# Side-chain swaps in a minibinder against a polyketide cyclase

The target was a polyketide cyclase from Bacteroidales, possibly a single domain of the full protein. Its binding site drew on helices, strands and loops, and was largely hydrophobic, with some charged and polar residues.

Target sequence: MTEYTSEIKSIAAPLSAVYSKLSDLSNLKGMEDKLPEGKIKLTGIDSDSCTLSVNPVGQITLRIVERRQDDLIKFEAERSPMPFNVWIQLKEAAPDDTRLKITLRAELNMFVKPMLDKPLHEGVDRLAQLLASLDYA

The binder had 68 residues, forming two helices joined by a loop.

Starting sequence: SADEEFERDSDKLLKQEEEIIEAAEKVIREYAPEGEKERHIEEVRIQVRMGVALFILLEFATLMNANN

Backbone model:
């Protein structure tokens, strides 16, 4: 198992607002038509999960498997040829100052892992920065 | 524009995907045991393509939220 952890990001919003937005995957609705044509298709979304069809390799369902209110949201790849987990960890620094950190854990093929270390570390950090830039009002 | 930035980032990720798969396949063909090469190649293709697809989805979801 290999883990990649983002730097801690600051969000100018209340902890409860951040948690509410990030713990509901239905917020992904409406994006189906804008994904790269022929490669990626969003085939199912609800509050707990989203399913992605990735041509030509198959489907992956990402499911929230643990919710700790205002603290942690844990995701797990379900029915995936590649097992992985994602954690979003939240902490209140002040009433309108929330801290966010993302961790990815995956089992990577030994021959590709060295090529993925940097992109995945940077990608996880980029994801954390993107989530920190959302509108939480 | 956010749409143009997303398309540029997606195109970059898809090009990076191809480069990583090609590099890993070369290493596998050279160094993996003969009876294991095809399994490793298939596994690498899956891992890289799934990973890139997830990052594209998440980046797009972020842009959708930023524009709401």

All structures and binding effects described here were computed, and none was measured. Each variant was built on and compared with the best design so far, called the reference.

## Y31F and R49K

Binder Tyr31, in helix 1, grazed target Phe111, while binder Arg49, in helix 2, rested against target Pro56 and Val57. With Y31F and R49K, predicted affinity for the target decreased.

Phe31 made no lasting contact, and Lys49 kept only Val57. The binder shifted, and its Glu17 lost a salt bridge to target Lys39. Either swap could have been responsible, and neither was kept.

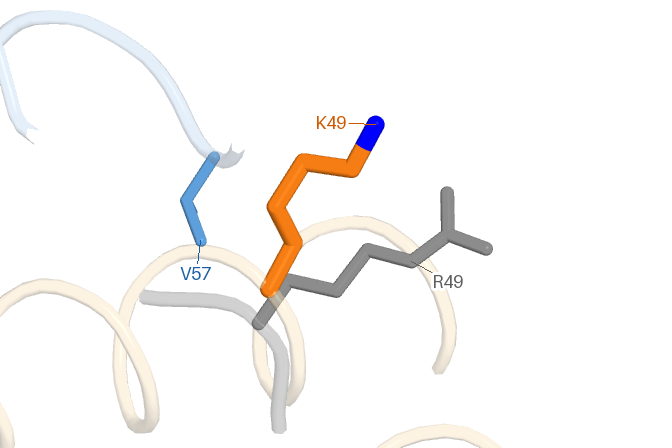
R49K near target Val57, with the old binder laid onto the new pose, the old side chain gray, the new one orange and target residues blue. Only one of the repeated predictions is pictured each time, with dashes for its possible hydrogen bonds; the text follows the consensus of the predictions, so the two can differ.

## A24M and V44I

Binder Ala24 lay against target Val112 and Met115, and binder Val44 against target Asn109 and Val112. Once A24M and V44I were introduced, the design was predicted to bind far more weakly.

It could not be placed reliably on the target. Both swaps added bulk beside Val112, so crowding was a plausible cause.

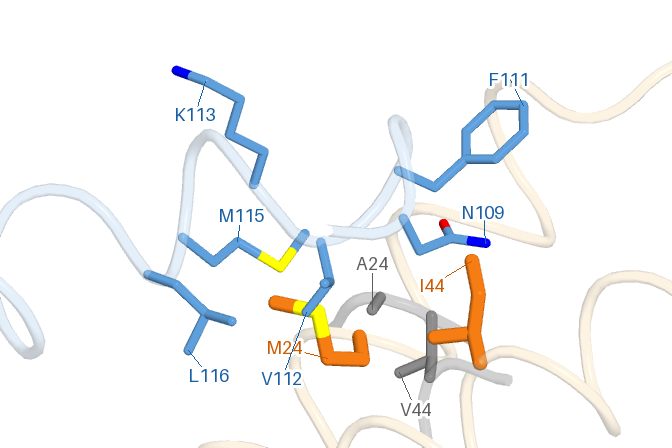
A24M and V44I laid onto the earlier pose, near target Asn109, Val112 and Met115.

## E43L

Binder Glu43, in helix 2, touched and hydrogen-bonded to target Asn109. With E43L, the complex was expected to be less stable.

Leu43 met target Pro81 instead, and the binder's salt bridge to target Lys39 disappeared. A leucine side chain cannot form hydrogen bonds, and its new nonpolar contact apparently did not repay the loss.

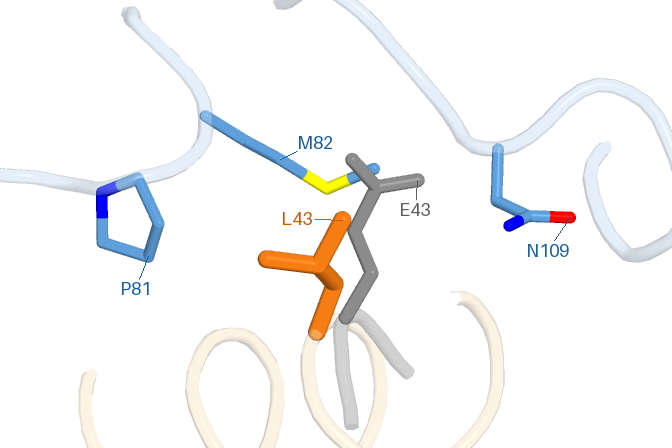
E43L beside target Pro81, Met82 and Asn109.

## G51L

Binder Gly51, midway along helix 2, scarcely reached target Met82. Carrying G51L, the design was predicted to be a far stronger binder, and it became the reference.

Leu51 nestled against target Met82 and Leu120, while binder Phe55 gained contact with target Leu104. Leucine probably filled a hydrophobic space that glycine had left empty. It also favors helices more than glycine does, which may have helped.

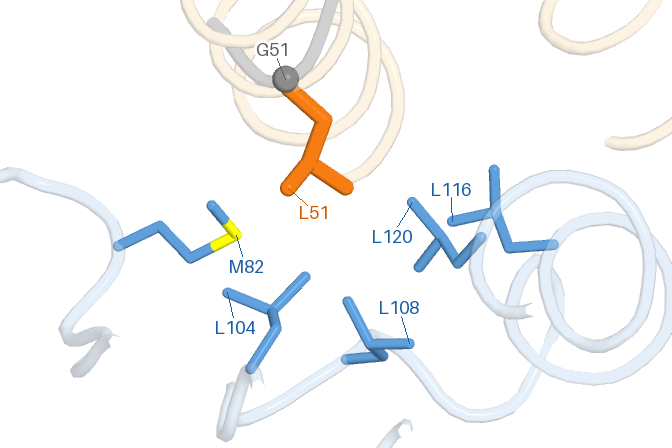
G51L among target Met82, Leu104, Leu108, Leu116 and Leu120.

## H40N

Binder His40, early in helix 2, hydrogen-bonded to target Asn109 and leaned on target Phe111. The computed verdict on H40N was an equivalent binder, so histidine stayed.

Asn40 preserved both interactions, suggesting that its amide could stand in for the polar ring.

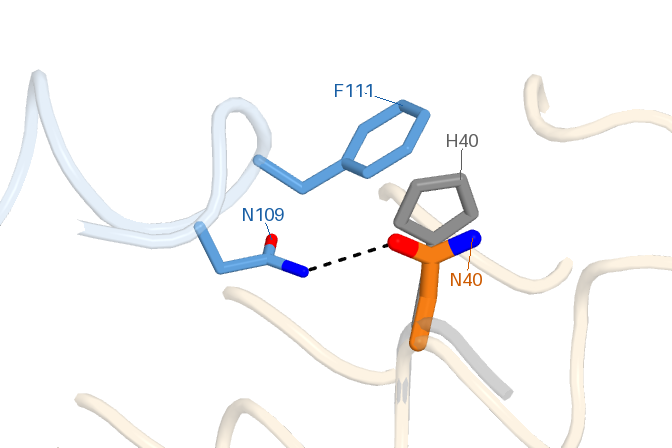
H40N beside target Asn109 and Phe111.

## I28W and E59L

Binder Ile28 touched target Phe111, while binder Glu59 formed a salt bridge with target Arg126 and lay against target Leu130. The variant with I28W and E59L was a far weaker predicted hit than the reference.

No dependable bound arrangement emerged. Tryptophan may have been too large near Phe111, and leucine removed a charge partner for Arg126, but the effects could not be separated.

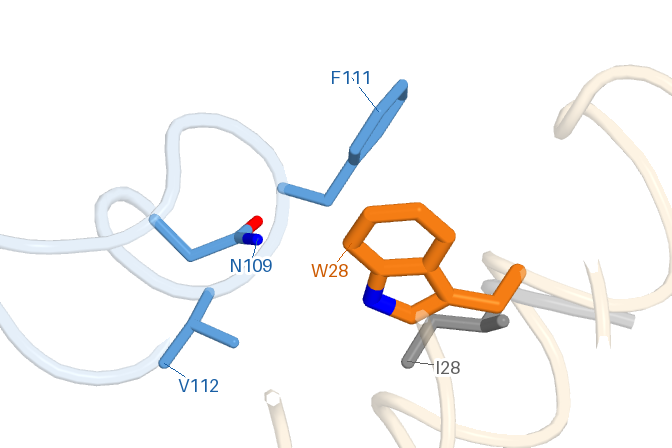
I28W near target Asn109, Phe111 and Val112.

## V44N

Binder Val44, in helix 2, contacted target Asn109 and Val112. The V44N variant's predicted affinity decreased.

Asn44 retained only Val112, and several other contacts rearranged. A polar amide probably suited this nonpolar neighbor poorly, since burying it means giving up hydrogen bonds to water.

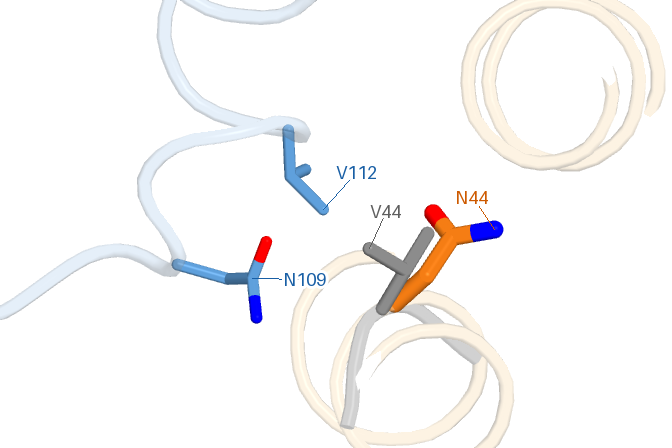
V44N beside target Asn109 and Val112.

## V27A and A32K

Binder Val27, in helix 1, touched target Met115, and Ala32, in the binder's loop, touched target Phe111. Once V27A and A32K were introduced, modelled binding became far weaker.

The binder's position was too uncertain to assign contacts. Trimming a hydrophobic side chain, placing a charge beside Phe111, or both may have disrupted this patch.

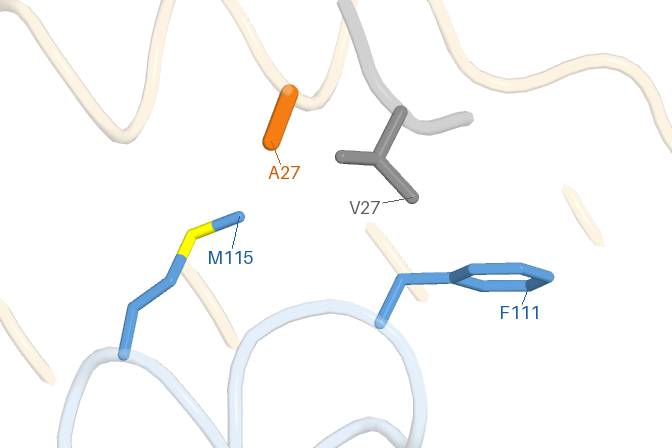
V27A laid onto the earlier pose, near target Phe111 and Met115.

## E7R and A61M

Binder Glu7, in helix 1, had no consistent partner on the target, while binder Ala61, late in helix 2, touched target Leu28. With E7R and A61M, the complex was expected to be more stable, and both swaps joined G51L in the reference.

Arg7 hydrogen-bonded to the backbone of target Lys34 and lay against target Pro36. Met61 reached target Leu25 and Phe75, plausibly filling hydrophobic space beyond alanine's reach. Because the swaps came together, neither could take sole credit.

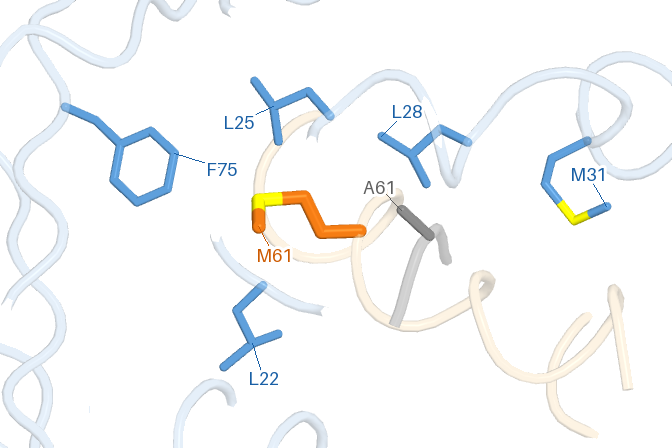
A61M among target Leu22, Leu25, Leu28, Met31 and Phe75.

## Q47R and N65M

Binder Gln47 touched target Met82, Leu108 and Asn109 and hydrogen-bonded to the target backbone at Glu107 and Asn109. Binder Asn65 touched target Leu134 and Asp135. Carrying Q47R and N65M, the design was predicted to bind much like the reference, which stood.

Arg47 kept only Met82. Met65 contacted target Leu22, Leu28 and Leu134 and made a backbone hydrogen bond to target Lys21. These contact changes did not by themselves explain the even result.

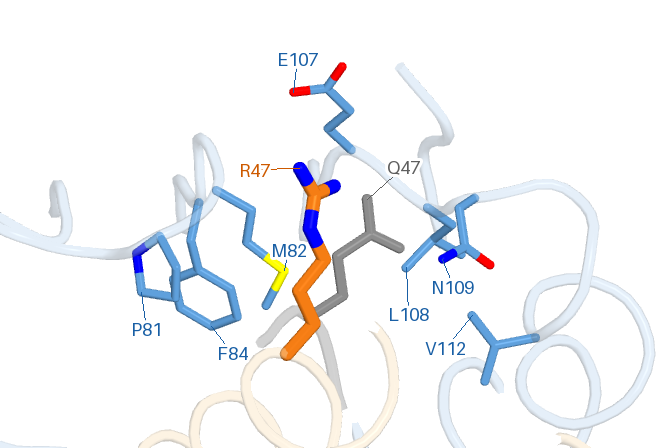
Q47R near target Met82, Glu107, Leu108 and Asn109.

## V48I and L63Y

In binder helix 2, Val48 brushed target Val112 and Leu63 rested on target Lys34. For V48I with L63Y, the computed verdict was an equivalent binder, and neither swap was kept.

Ile48 met Val112 more fully, while Tyr63 hydrogen-bonded to target Arg126 and touched target Leu130. Binder Glu5 lost its salt bridge to Arg126, so gains and losses may have cancelled.

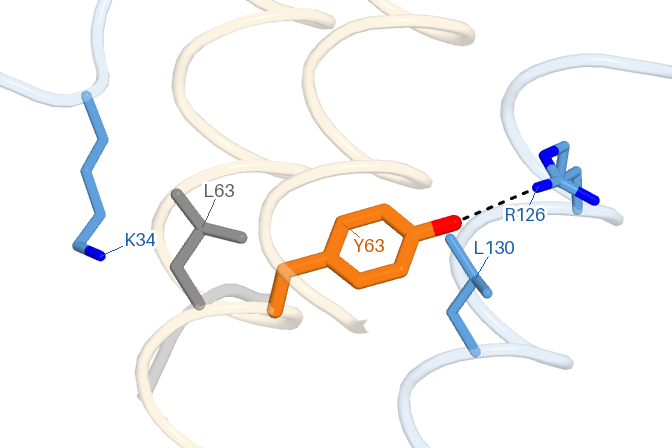
L63Y near target Lys34, Arg126 and Leu130.

## D9E

Binder Asp9, in helix 1, formed a salt bridge with target Arg126. The binder with D9E was a comparable predicted hit, leaving the reference unchanged.

Glu9 kept the bridge and also lay against the arginine. Either length of acidic side chain apparently served.

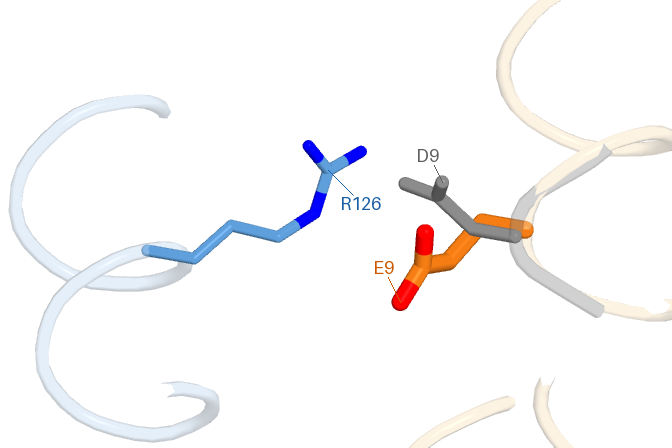
D9E beside target Arg126.

## V27K and A53W

Binder Val27 touched target Met115, and binder Ala53, in helix 2, touched target Ile60. With V27K and A53W, predicted affinity decreased.

Lys27 still reached Met115, whereas Trp53 met target Val54 instead of Ile60. Binder Leu51 traded target Phe84 for Met82. A charge beside methionine or a bulky ring in alanine's place could each have been costly.

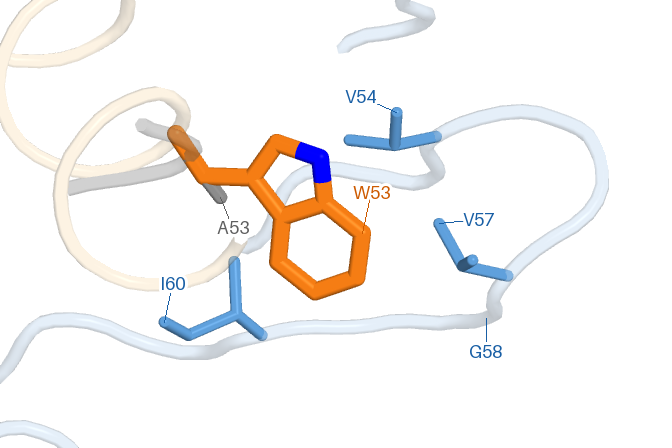
A53W among target Val54, Val57, Gly58 and Ile60.

## Q47R

This swap alone replaced binder Gln47, which touched target Met82 and hydrogen-bonded to the target loop at Glu107 and Asn109. Once Q47R was introduced, modelled binding was neither tighter nor weaker, and glutamine stayed.

Arg47 lay against target Pro81 without those hydrogen bonds. They therefore seemed dispensable, and N65M had probably added little in the earlier pairing.

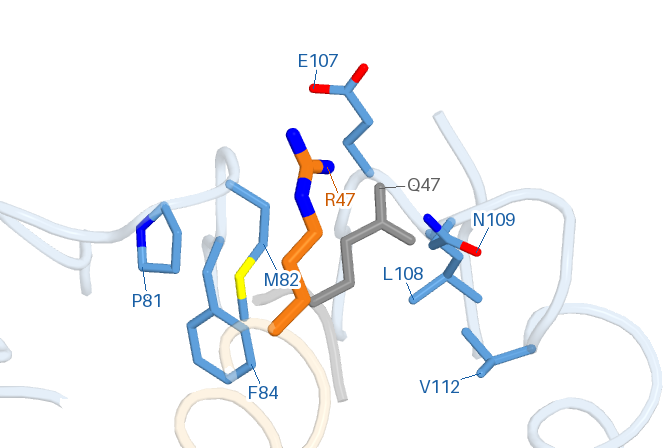
Q47R near target Pro81, Met82, Glu107 and Asn109.

## H40N with Arg7 and Met61 present

In the current reference, binder His40 still engaged target Asn109 and Phe111. With H40N, the complex was expected to be about as stable as before, and the swap was not adopted.

Asn40 again reproduced the hydrogen bond and the packing, which likely explained the tolerance in both backgrounds.

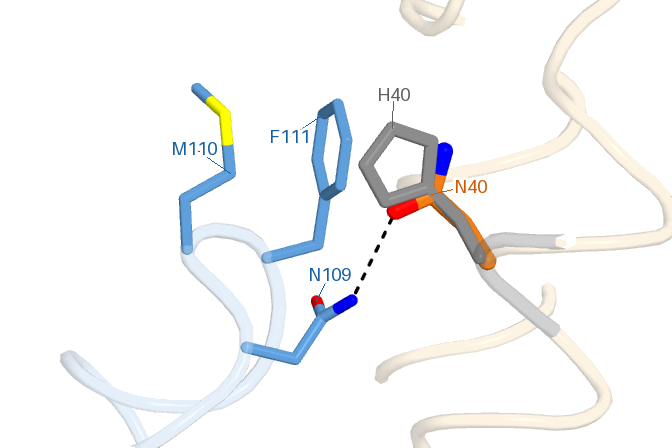
H40N beside target Asn109, Met110 and Phe111.

## D3F and R49M

Binder Asp3 touched target Lys34 and formed a salt bridge with it, while binder Arg49 touched target Val57. Carrying D3F and R49M, the design was predicted to bind about as well as the reference, which was retained.

Phe3 lay against target Met31 and Lys34, perhaps making up for the salt bridge. Met49 kept Val57, suggesting that a nonpolar chain could supply this contact.

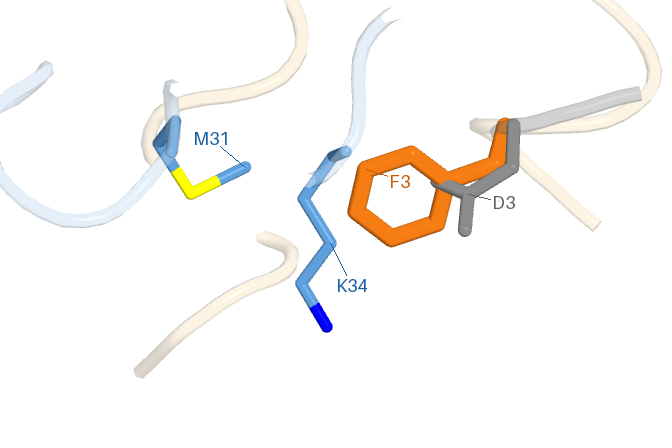
D3F beside target Met31 and Lys34.

## Q47Y

Binder Gln47, which sat against target Met82, Leu108 and Asn109, was next replaced by tyrosine. The computed verdict on Q47Y was an equivalent binder, so the reference stood.

Tyr47 kept those contacts and the hydrogen bonds to the target backbone, and added target Val112. Losses elsewhere, including the hydrogen bond from binder His40 to target Asn109, may have offset the addition.

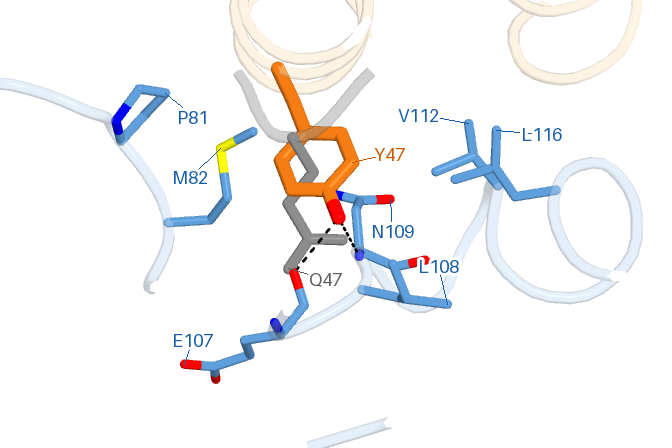
Q47Y near target Met82, Glu107, Leu108, Asn109 and Val112.

## M50V

Binder Met50, in helix 2, touched target Ile60, Ser80 and Phe84. The binder with M50V was a stronger predicted hit and became the reference.

Val50 kept Ile60 and Phe84 and exchanged Ser80 for target Met82. Binder Glu17 regained its salt bridge with target Lys39. The compact, less flexible valine may have fitted these hydrophobic neighbors better and let the binder settle.

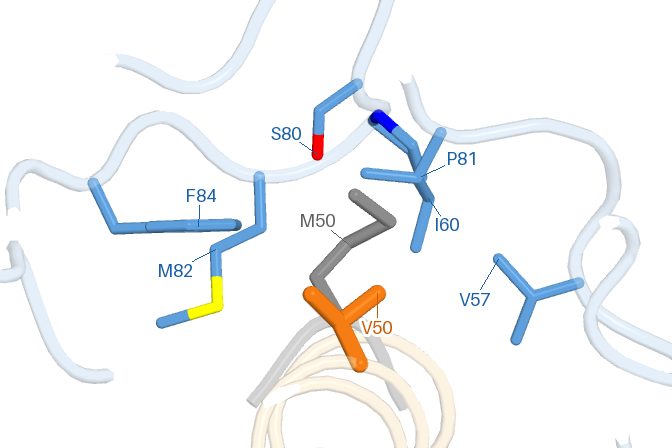
M50V among target Ile60, Ser80, Met82 and Phe84.

## The resulting design

The best design carried E7R, M50V, G51L and A61M. It was predicted to bind far better than the starting design, and its interface was modelled with confidence.

Final sequence: SADEEFRRDSDKLLKQEEEIIEAAEKVIREYAPEGEKERHIEEVRIQVRVLVALFILLEFMTLMNANN

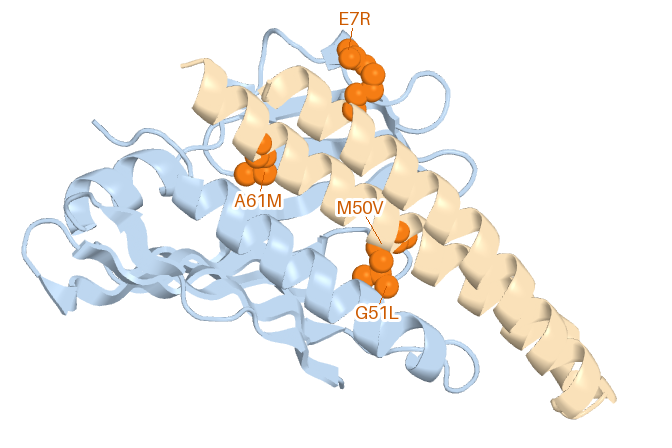
The whole final complex, with the target pale blue, the binder pale orange and the side chains from E7R, M50V, G51L and A61M as orange spheres.

## What this target wants from a binder

The predictions favored a hydrophobic face on binder helix 2, including Leu54, Phe55, Leu57, Leu58 and Phe60, with side chains sized to fit. The clearest preference was for leucine over glycine at binder position 51, against target Met82 and Leu120, yet at position 50 the smaller valine beat methionine. Binder Met61 and Arg7 were favored as a pair, although Arg7 was not among the final contacts.

Near target Phe111, Val112 and Met115, the predictions favored keeping the binder's modest nonpolar residues Ala24, Val27, Ile28, Ala32 and Val44. Every variant that altered them fared worse, though only V44N was tested alone. Binder Glu43, which hydrogen-bonded to target Asn109, was preferred to leucine, and acidic binder residues paired with target Lys34, Lys39 and Arg126.

Binder position 9 accepted aspartate or glutamate, position 40 histidine or asparagine, and position 47 glutamine, arginine or tyrosine. The changes to avoid, by these predictions, were leaving position 51 without a side chain, making position 43 nonpolar, and probably bringing much bulk or polarity into the patch around target Phe111 and Val112.